User: The target is a NifU N-terminal domain-containing protein of the NIF FeS cluster assembly system, from Gammaproteobacteria: MGNNIATQHYSAQVEQYFRRPVLPMGRDIRGEAGSVRQGARICFAADVRNNCLRNVGFRALACPHIIAGCNRVAEQLEGAEVNALLAVAVQDLQAEFDIPIEKAGKLLIIHDALQACFADLQVNIATI
The starting design is a 94-residue minibinder: MTFEEIIEEILKKYGDSTKEQVAAYILDYIMDKLDPDDPKYKEARELLDKAEEGWVSGSFSSMATLKILVKVLEKLGINPEDIEKALRKALEGQ

The two are predicted to dock like this:
């Protein structure tokens, strides 16, 4: 079924998280993933102190569903141990935000960006 | 009204701080209209690649990113009034 007018319906949770102000990003680790072909391009970044994440932020060119997901993930990761980067259950975001099934695949891009952050941590371990 | 005039009026009414939200709503609209078999898809995709690289790297401002998204809307032949209606609904009603 096609939409002749893009009158997307966004859940209340999407609207709440999507509208959060852009926060300064940390500078110790950075991870990027995605492309326009995949439907989103995402970069996460954070500082690392005492093996914990600080100032977790992101920049994304993505639909409101994915931006909301990124904000939700950033909230979850703030203050968490660095291994949490690998443990975020991005598929749970589909239900939390009532994301349409056809857009749910984009949530994996969030996971990929977090994996890239973890990989960057391994390269930059001396700066933590 | 042109896309540029619509965006300017939207930002005046809802605040300049909504630029990034407006960009996200426009992107979602674009992705709904993008037909992979249309020759315009290649040009639209190249512009989108430019916007995403510039925005995510921090080399483009929110406004520069929005201007590129407007060019994508033009390439896809989208009616400016339809975008205005969608943006106002998203920003108000939610």
């Amino acid at each position: 079924m096609g939409n002749n007018i893009a009158t997307q319906h966004y859940s209340a949770q999407v609207e709440q998280y999507f509208r959060r102000p852009v926060l300064p990003m940390g500078r110790d680790i950075r991870g990027e993933a995605g492309s326009v072909r995949q439907g989103a391009r995402i970069c996460f970044a954070a500082d690392v102190r005492n093996n914990c994440l600080r100032n977790v932020g992101f920049r994304a060119l993505a639909c409101p569903h994915i931006i909301a997901g990124c904000n939700r993930v950033a909230e979850q990761l703030e203050g968490a141990e660095v291994n949490a980067l690998l443990a975020v259950a991005v598929q749970d975001l589909q239900a939390e935000f009532d994301i349409p099934i056809e857009k749910a695949g984009k949530l994996l891009i969030i996971h990929d960006a977090l994996q890239a952050c973890f990989a960057d941590l391994q390269v930059n371990i001396a700066t933590i | 009204m042109t896309f540029e005039e619509i965006i300017e009026e939207i930002l005046k009414k809802y605040g300049d701080s909504t630029k990034e939200q407006v960009a996200a709503y426009i992107l979602d609209y674009i992705m709904d209209k993008l037909d992979p078999d249309d020759p315009k898809y290649k040009e639209a995709r190249e512009l989108l690649d430019k916007a995403e690289e510039g925005w995510v790297s921090g080399s483009f401002s929110s406004m520069a990113t929005l201007k590129i998204l407007v060019k994508v809307l033009e390439k896809l032949g989208i009616n400016p009034e339809d975008i205005e209606k969608a943006l106002r609904k998203a920003l108000e009603g939610q």
Where do they meet?

Advisor: The binder's second helix lies against target Tyr10, Phe18, Arg19 and Pro64. Its third helix covers target Val36 and the strands carrying Arg41 and Leu61. All structures and binding effects here are predictions; none of these binders has been made or tested.

User: Taking that design as the template, what does Y25F do to binding?

Advisor: It is predicted to weaken binding. In the second helix, Phe25 still rests against target Tyr10, Phe18 and Pro64, but loses tyrosine's hydrogen bonds to target Glu15 and Arg19. The hydroxyl probably matters at this polar rim.

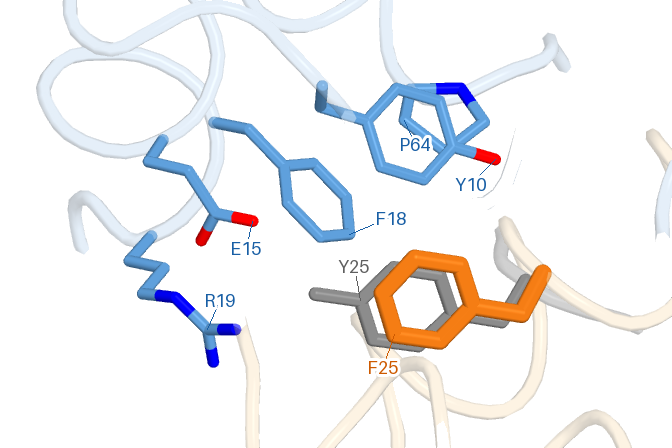
Y25F near target Tyr10, Glu15, Phe18 and Arg19, with the old side chain gray, the new one orange and target residues blue. These views use one predicted model apiece and draw its polar contacts as dashes; a bond that most other predictions lack is treated as absent in the text.

User: Does A51E strengthen binding?

Advisor: No, predicted binding gets weaker. This third-helix position only grazes target Leu61 either way, and charge may suit that greasy neighbor poorly. Binder Tyr25 and Trp55 also each lose a hydrogen bond.

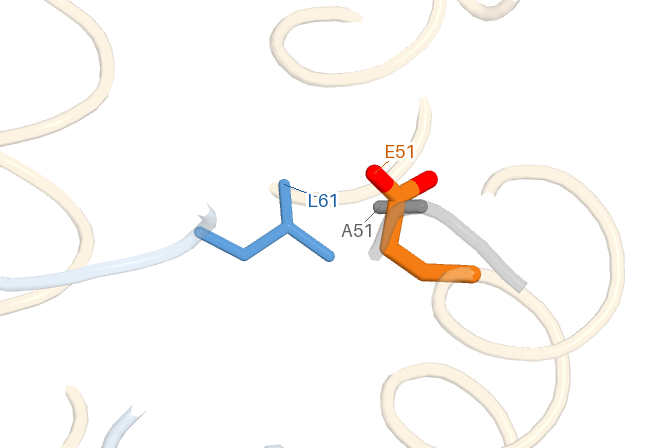
A51E beside target Leu61.

User: Can you tell me whether Y25L damages the interface?

Advisor: Yes, binding likely suffers. Leucine keeps the same nonpolar partners but, like phenylalanine, cannot hydrogen-bond to target Glu15 or Arg19. Hydrophobic contact alone seems insufficient here.

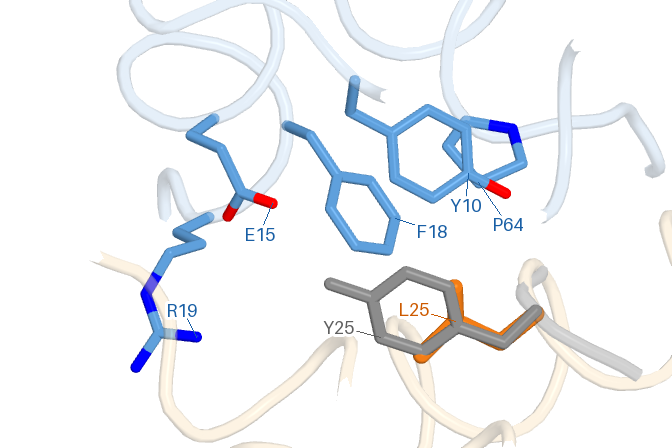
Y25L among target Tyr10, Glu15, Phe18, Arg19 and Pro64.

User: What do D32E and A86W do together?

Advisor: They are predicted to strengthen binding, and this mutant becomes the template. In the second helix, binder residue 32 trades a hydrogen bond to target Gln8 for contact with Ile5. In the fifth, Trp86 lies against target Ile5 and Gln8, where alanine only brushed Ala6. Covering more of this stretch may help, but neither swap can take sole credit.

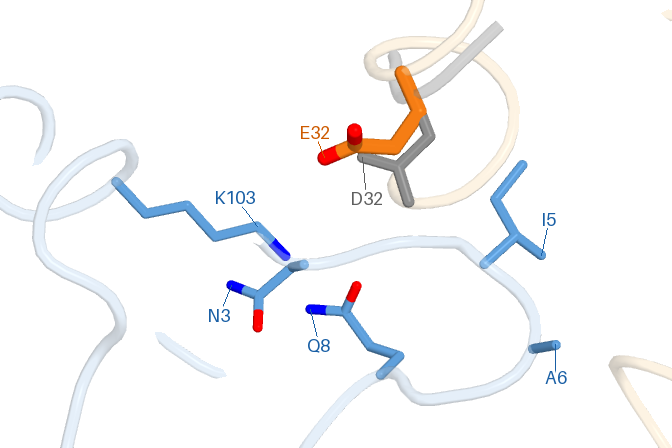
D32E near target Ile5, Gln8 and Lys103.

User: Does A51E strengthen binding on this template?

Advisor: No, modelled binding gets weaker again. Glu51 now presses against target Leu61, which alanine hardly reached, and binder Trp55 again loses its hydrogen bond to the backbone of target Ala60. A carboxylate seems a poor fit here in both backgrounds.

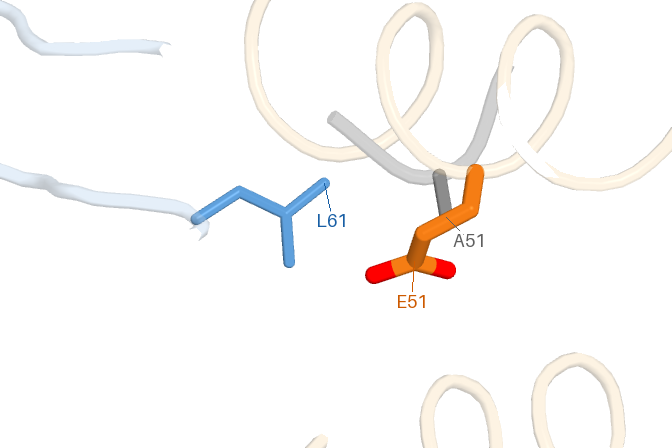
A51E next to target Leu61.

User: Could you say whether D28H damages the interface?

Advisor: Yes, binding likely suffers badly. Asp28, in the second helix, hydrogen-bonds to target Tyr10, forms a salt bridge with Lys103 and touches Cys63 and Pro64. Histidine lacks the negative charge, which plausibly explains the drop, though the mutant's placement is too uncertain to describe new contacts.

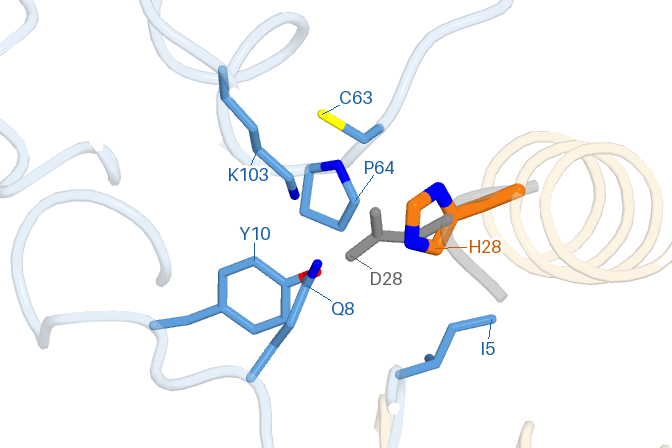
D28H with target Tyr10, Cys63, Pro64 and Lys103.

User: What does K33F do to binding?

Advisor: It strengthens predicted binding and joins the template. At this second-helix position, lysine skims target Ile5 and phenylalanine skims target Asn3, so the contacts don't explain the gain.

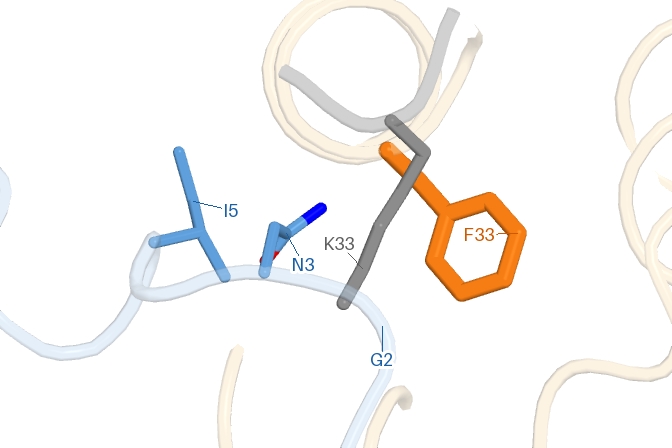
K33F near target Asn3 and Ile5.

User: Does G58S strengthen binding?

Advisor: No, binding is expected to weaken. Both loop residues sit only just within reach of target Arg59. Binder Trp55 gains packing but loses its hydrogen bond to target Ala60, and binder Glu32 gains a salt bridge to target Lys103. These mixed changes give no clear cause.

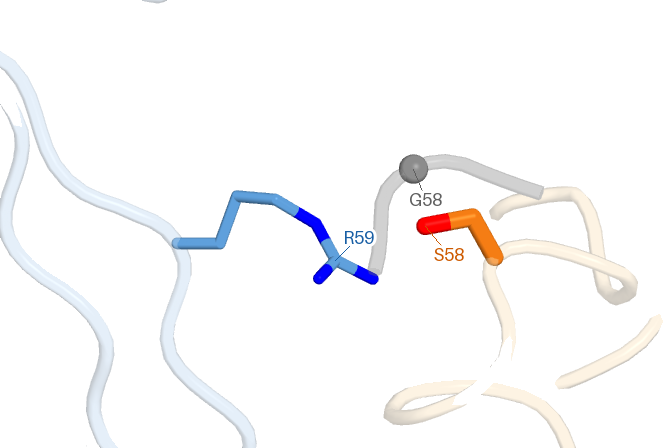
G58S beside target Arg59.

User: Can you tell me whether Q21E with T65M damages the interface?

Advisor: No, binding likely holds, and the template stays. Glu21, in the second helix, keeps glutamine's contacts with target Phe18 and Arg19 and adds a salt bridge to the latter. Fourth-helix residue 65 remains marginal to target Leu61. Binder Glu52, Trp55 and Val56 each lose a contact, perhaps offsetting the new charge pair.

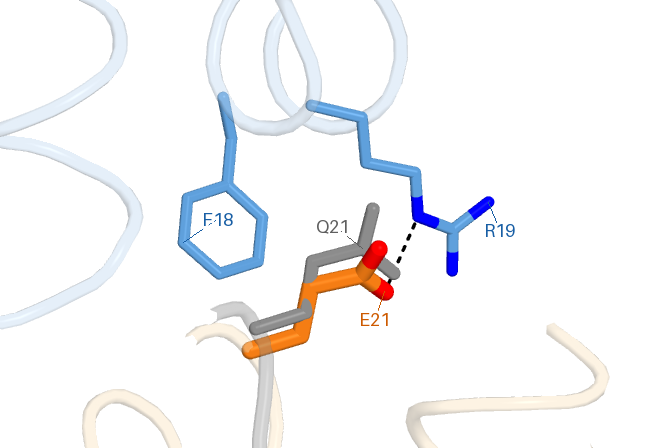
Q21E against target Phe18 and Arg19.

User: What does D49Y do to binding?

Advisor: Nothing notable; predicted binding holds steady. Aspartate and tyrosine both make only glancing contact with target Arg37, so this third-helix position appears peripheral.

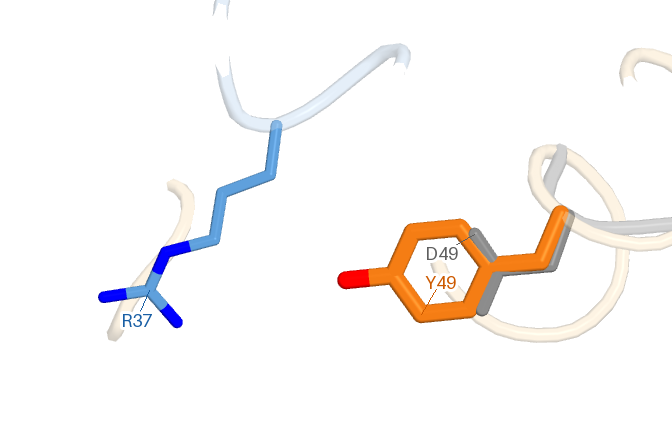
D49Y near target Arg37.

User: Do E32S and G58E together strengthen binding?

Advisor: No, computed binding stays about the same. Binder Ser32 still touches target Ile5, while Glu58 now lies along target Arg59 and forms a salt bridge with Arg30. Lost contacts at binder Trp55, Trp86 and Lys89 may cancel that gain. Evidently glycine is not indispensable at 58.

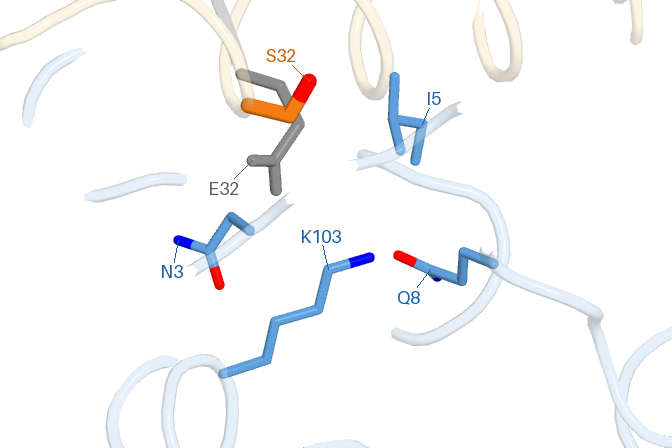
E32S near target Ile5, Gln8 and Lys103.

User: Would you be able to say whether E52M damages the interface?

Advisor: No, it likely benefits binding, and the template now carries it. Glu52, in the third helix, had a salt bridge to target Arg41 and a hydrogen bond to the Val36 backbone. Methionine gives up both, keeps touching target Ser35, Val36 and Arg41, and adds Ala40 and Leu61. Binder Thr65 and Leu69 also settle against that leucine. Filling this hollow with a flexible nonpolar chain seems worth more than the polar bonds, which compete with water.

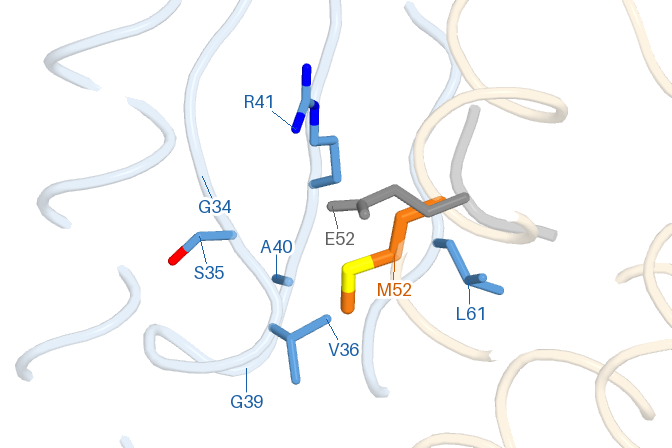
E52M among target Ser35, Val36, Ala40, Arg41 and Leu61.

User: What do Q21F and E53I do together?

Advisor: Nothing notable; modelled binding holds steady. Phe21 stays against target Phe18 and Arg19 but lacks glutamine's hydrogen bond to the arginine. In the third helix, Ile53 leans on target Arg41, which glutamate scarcely met. The changes may balance out.

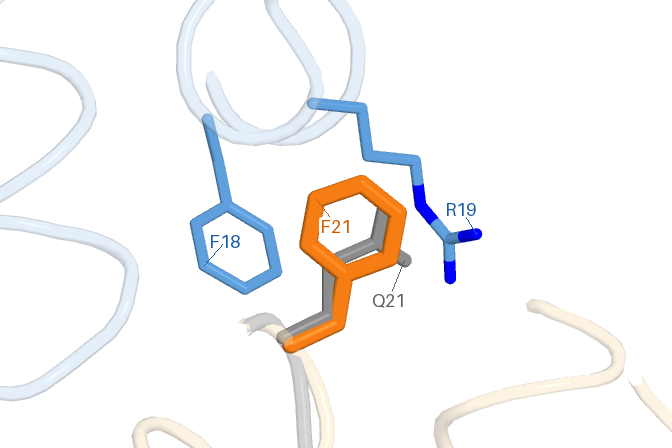
Q21F against target Phe18 and Arg19.

User: Does V56W strengthen binding?

Advisor: No, predicted binding gets much weaker. Val56, in the third helix, nestles against target Glu32, Arg41 and Ala60. Tryptophan keeps the first two but meets Cys43 instead of Ala60. Its large ring probably fits poorly against these strands.

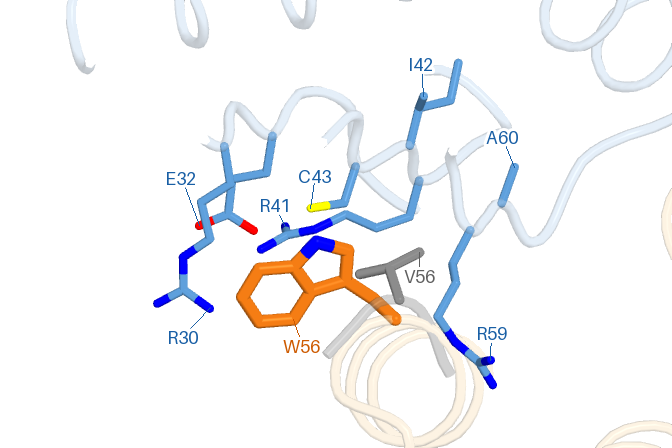
V56W with target Glu32, Arg41, Cys43 and Ala60.

User: Can you tell me whether G58Y damages the interface?

Advisor: No, binding likely holds. Tyrosine rests on target Met25 and Arg59, where glycine made almost no contact, without evident benefit. Since this large residue is tolerated, serine's setback is hard to blame on size.

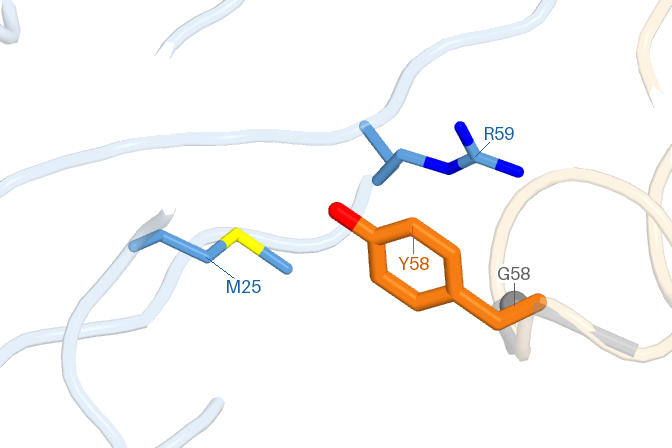
G58Y beside target Met25 and Arg59.

User: What do E32W and L48M do together?

Advisor: Predicted binding barely moves. Binder Trp32 extends the contact from target Ile5 to Asn3 and Asn4, while third-helix Met48 touches target Val36 just as leucine did. Extra surface near the target's N-terminus seems to add little in this pairing.

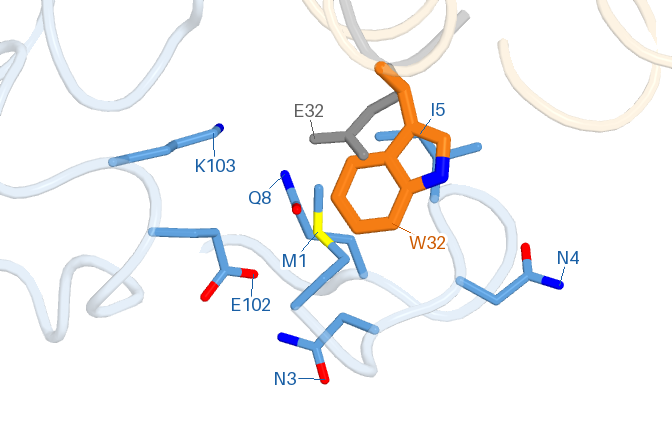
E32W near target Asn3, Asn4 and Ile5.

User: Does M52N strengthen binding?

Advisor: No, binding is expected to weaken. Asparagine keeps target Arg41 and Leu61 but loses Ser35, Val36 and Ala40. Shorter and more polar, it probably leaves the hollow underfilled.

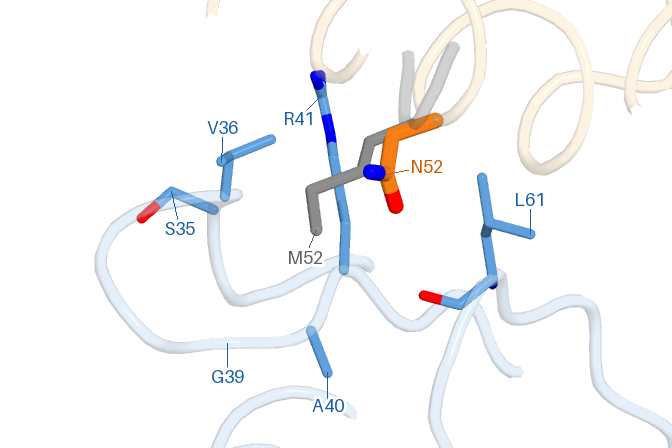
M52N among target Ser35, Val36, Ala40, Arg41 and Leu61.

User: Could you say whether E32D with V56F damages the interface?

Advisor: Yes, binding likely suffers badly. Binder Asp32 exchanges contact with target Ile5 for a salt bridge to Lys103. Phe56 keeps target Glu32 and Arg41, loses Ala60 and reaches Ile42 and Cys43. The swaps come together, but the resemblance to V56W makes bulk at 56 the likelier cause.

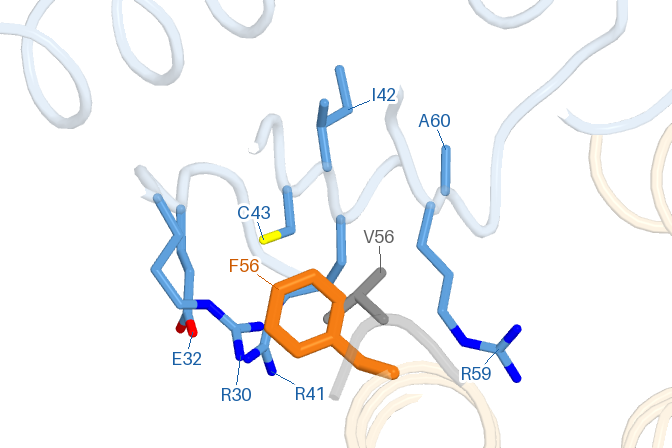
V56F with target Glu32, Arg41, Ile42, Cys43 and Ala60.

User: Which design comes out best overall?

Advisor: The template carrying D32E, K33F, E52M and A86W, which has a confidently modelled interface and far better predicted binding than the start.
Its sequence is: MTFEEIIEEILKKYGDSTKEQVAAYILDYIMEFLDPDDPKYKEARELLDKAMEGWVSGSFSSMATLKILVKVLEKLGINPEDIEKWLRKALEGQ

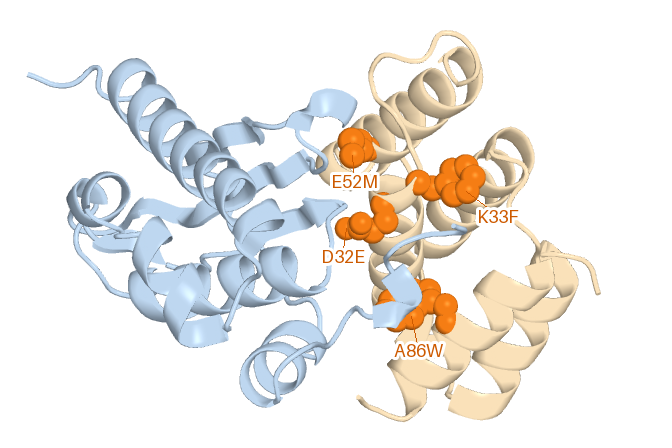
The whole final complex, with the target pale blue, the binder pale orange and side chains that differ from the start as orange spheres.

User: What does this target want from a binder?

Advisor: On the binder's second helix, the predictions favor Asp28, pairing with target Tyr10 and Lys103, and Tyr25, combining a ring against target Phe18 and Pro64 with a hydroxyl for Arg19. On the third, they favor a long nonpolar residue such as methionine at 52, between target Val36 and Leu61, and a compact one such as valine at 56. Binder Trp55 covers target Arg59 to Leu61, though no swap probes it.

They also favor binder Phe33, for unclear reasons, and binder Glu32 together with Trp86 near target Ile5. Binder positions 21, 32, 48, 49, 53 and 65 appear tolerant, mostly on the evidence of paired swaps.

They disfavor losing the hydroxyl at binder position 25, histidine at 28, glutamate at 51, asparagine at 52, serine at 58 and, especially, large aromatic rings at 56.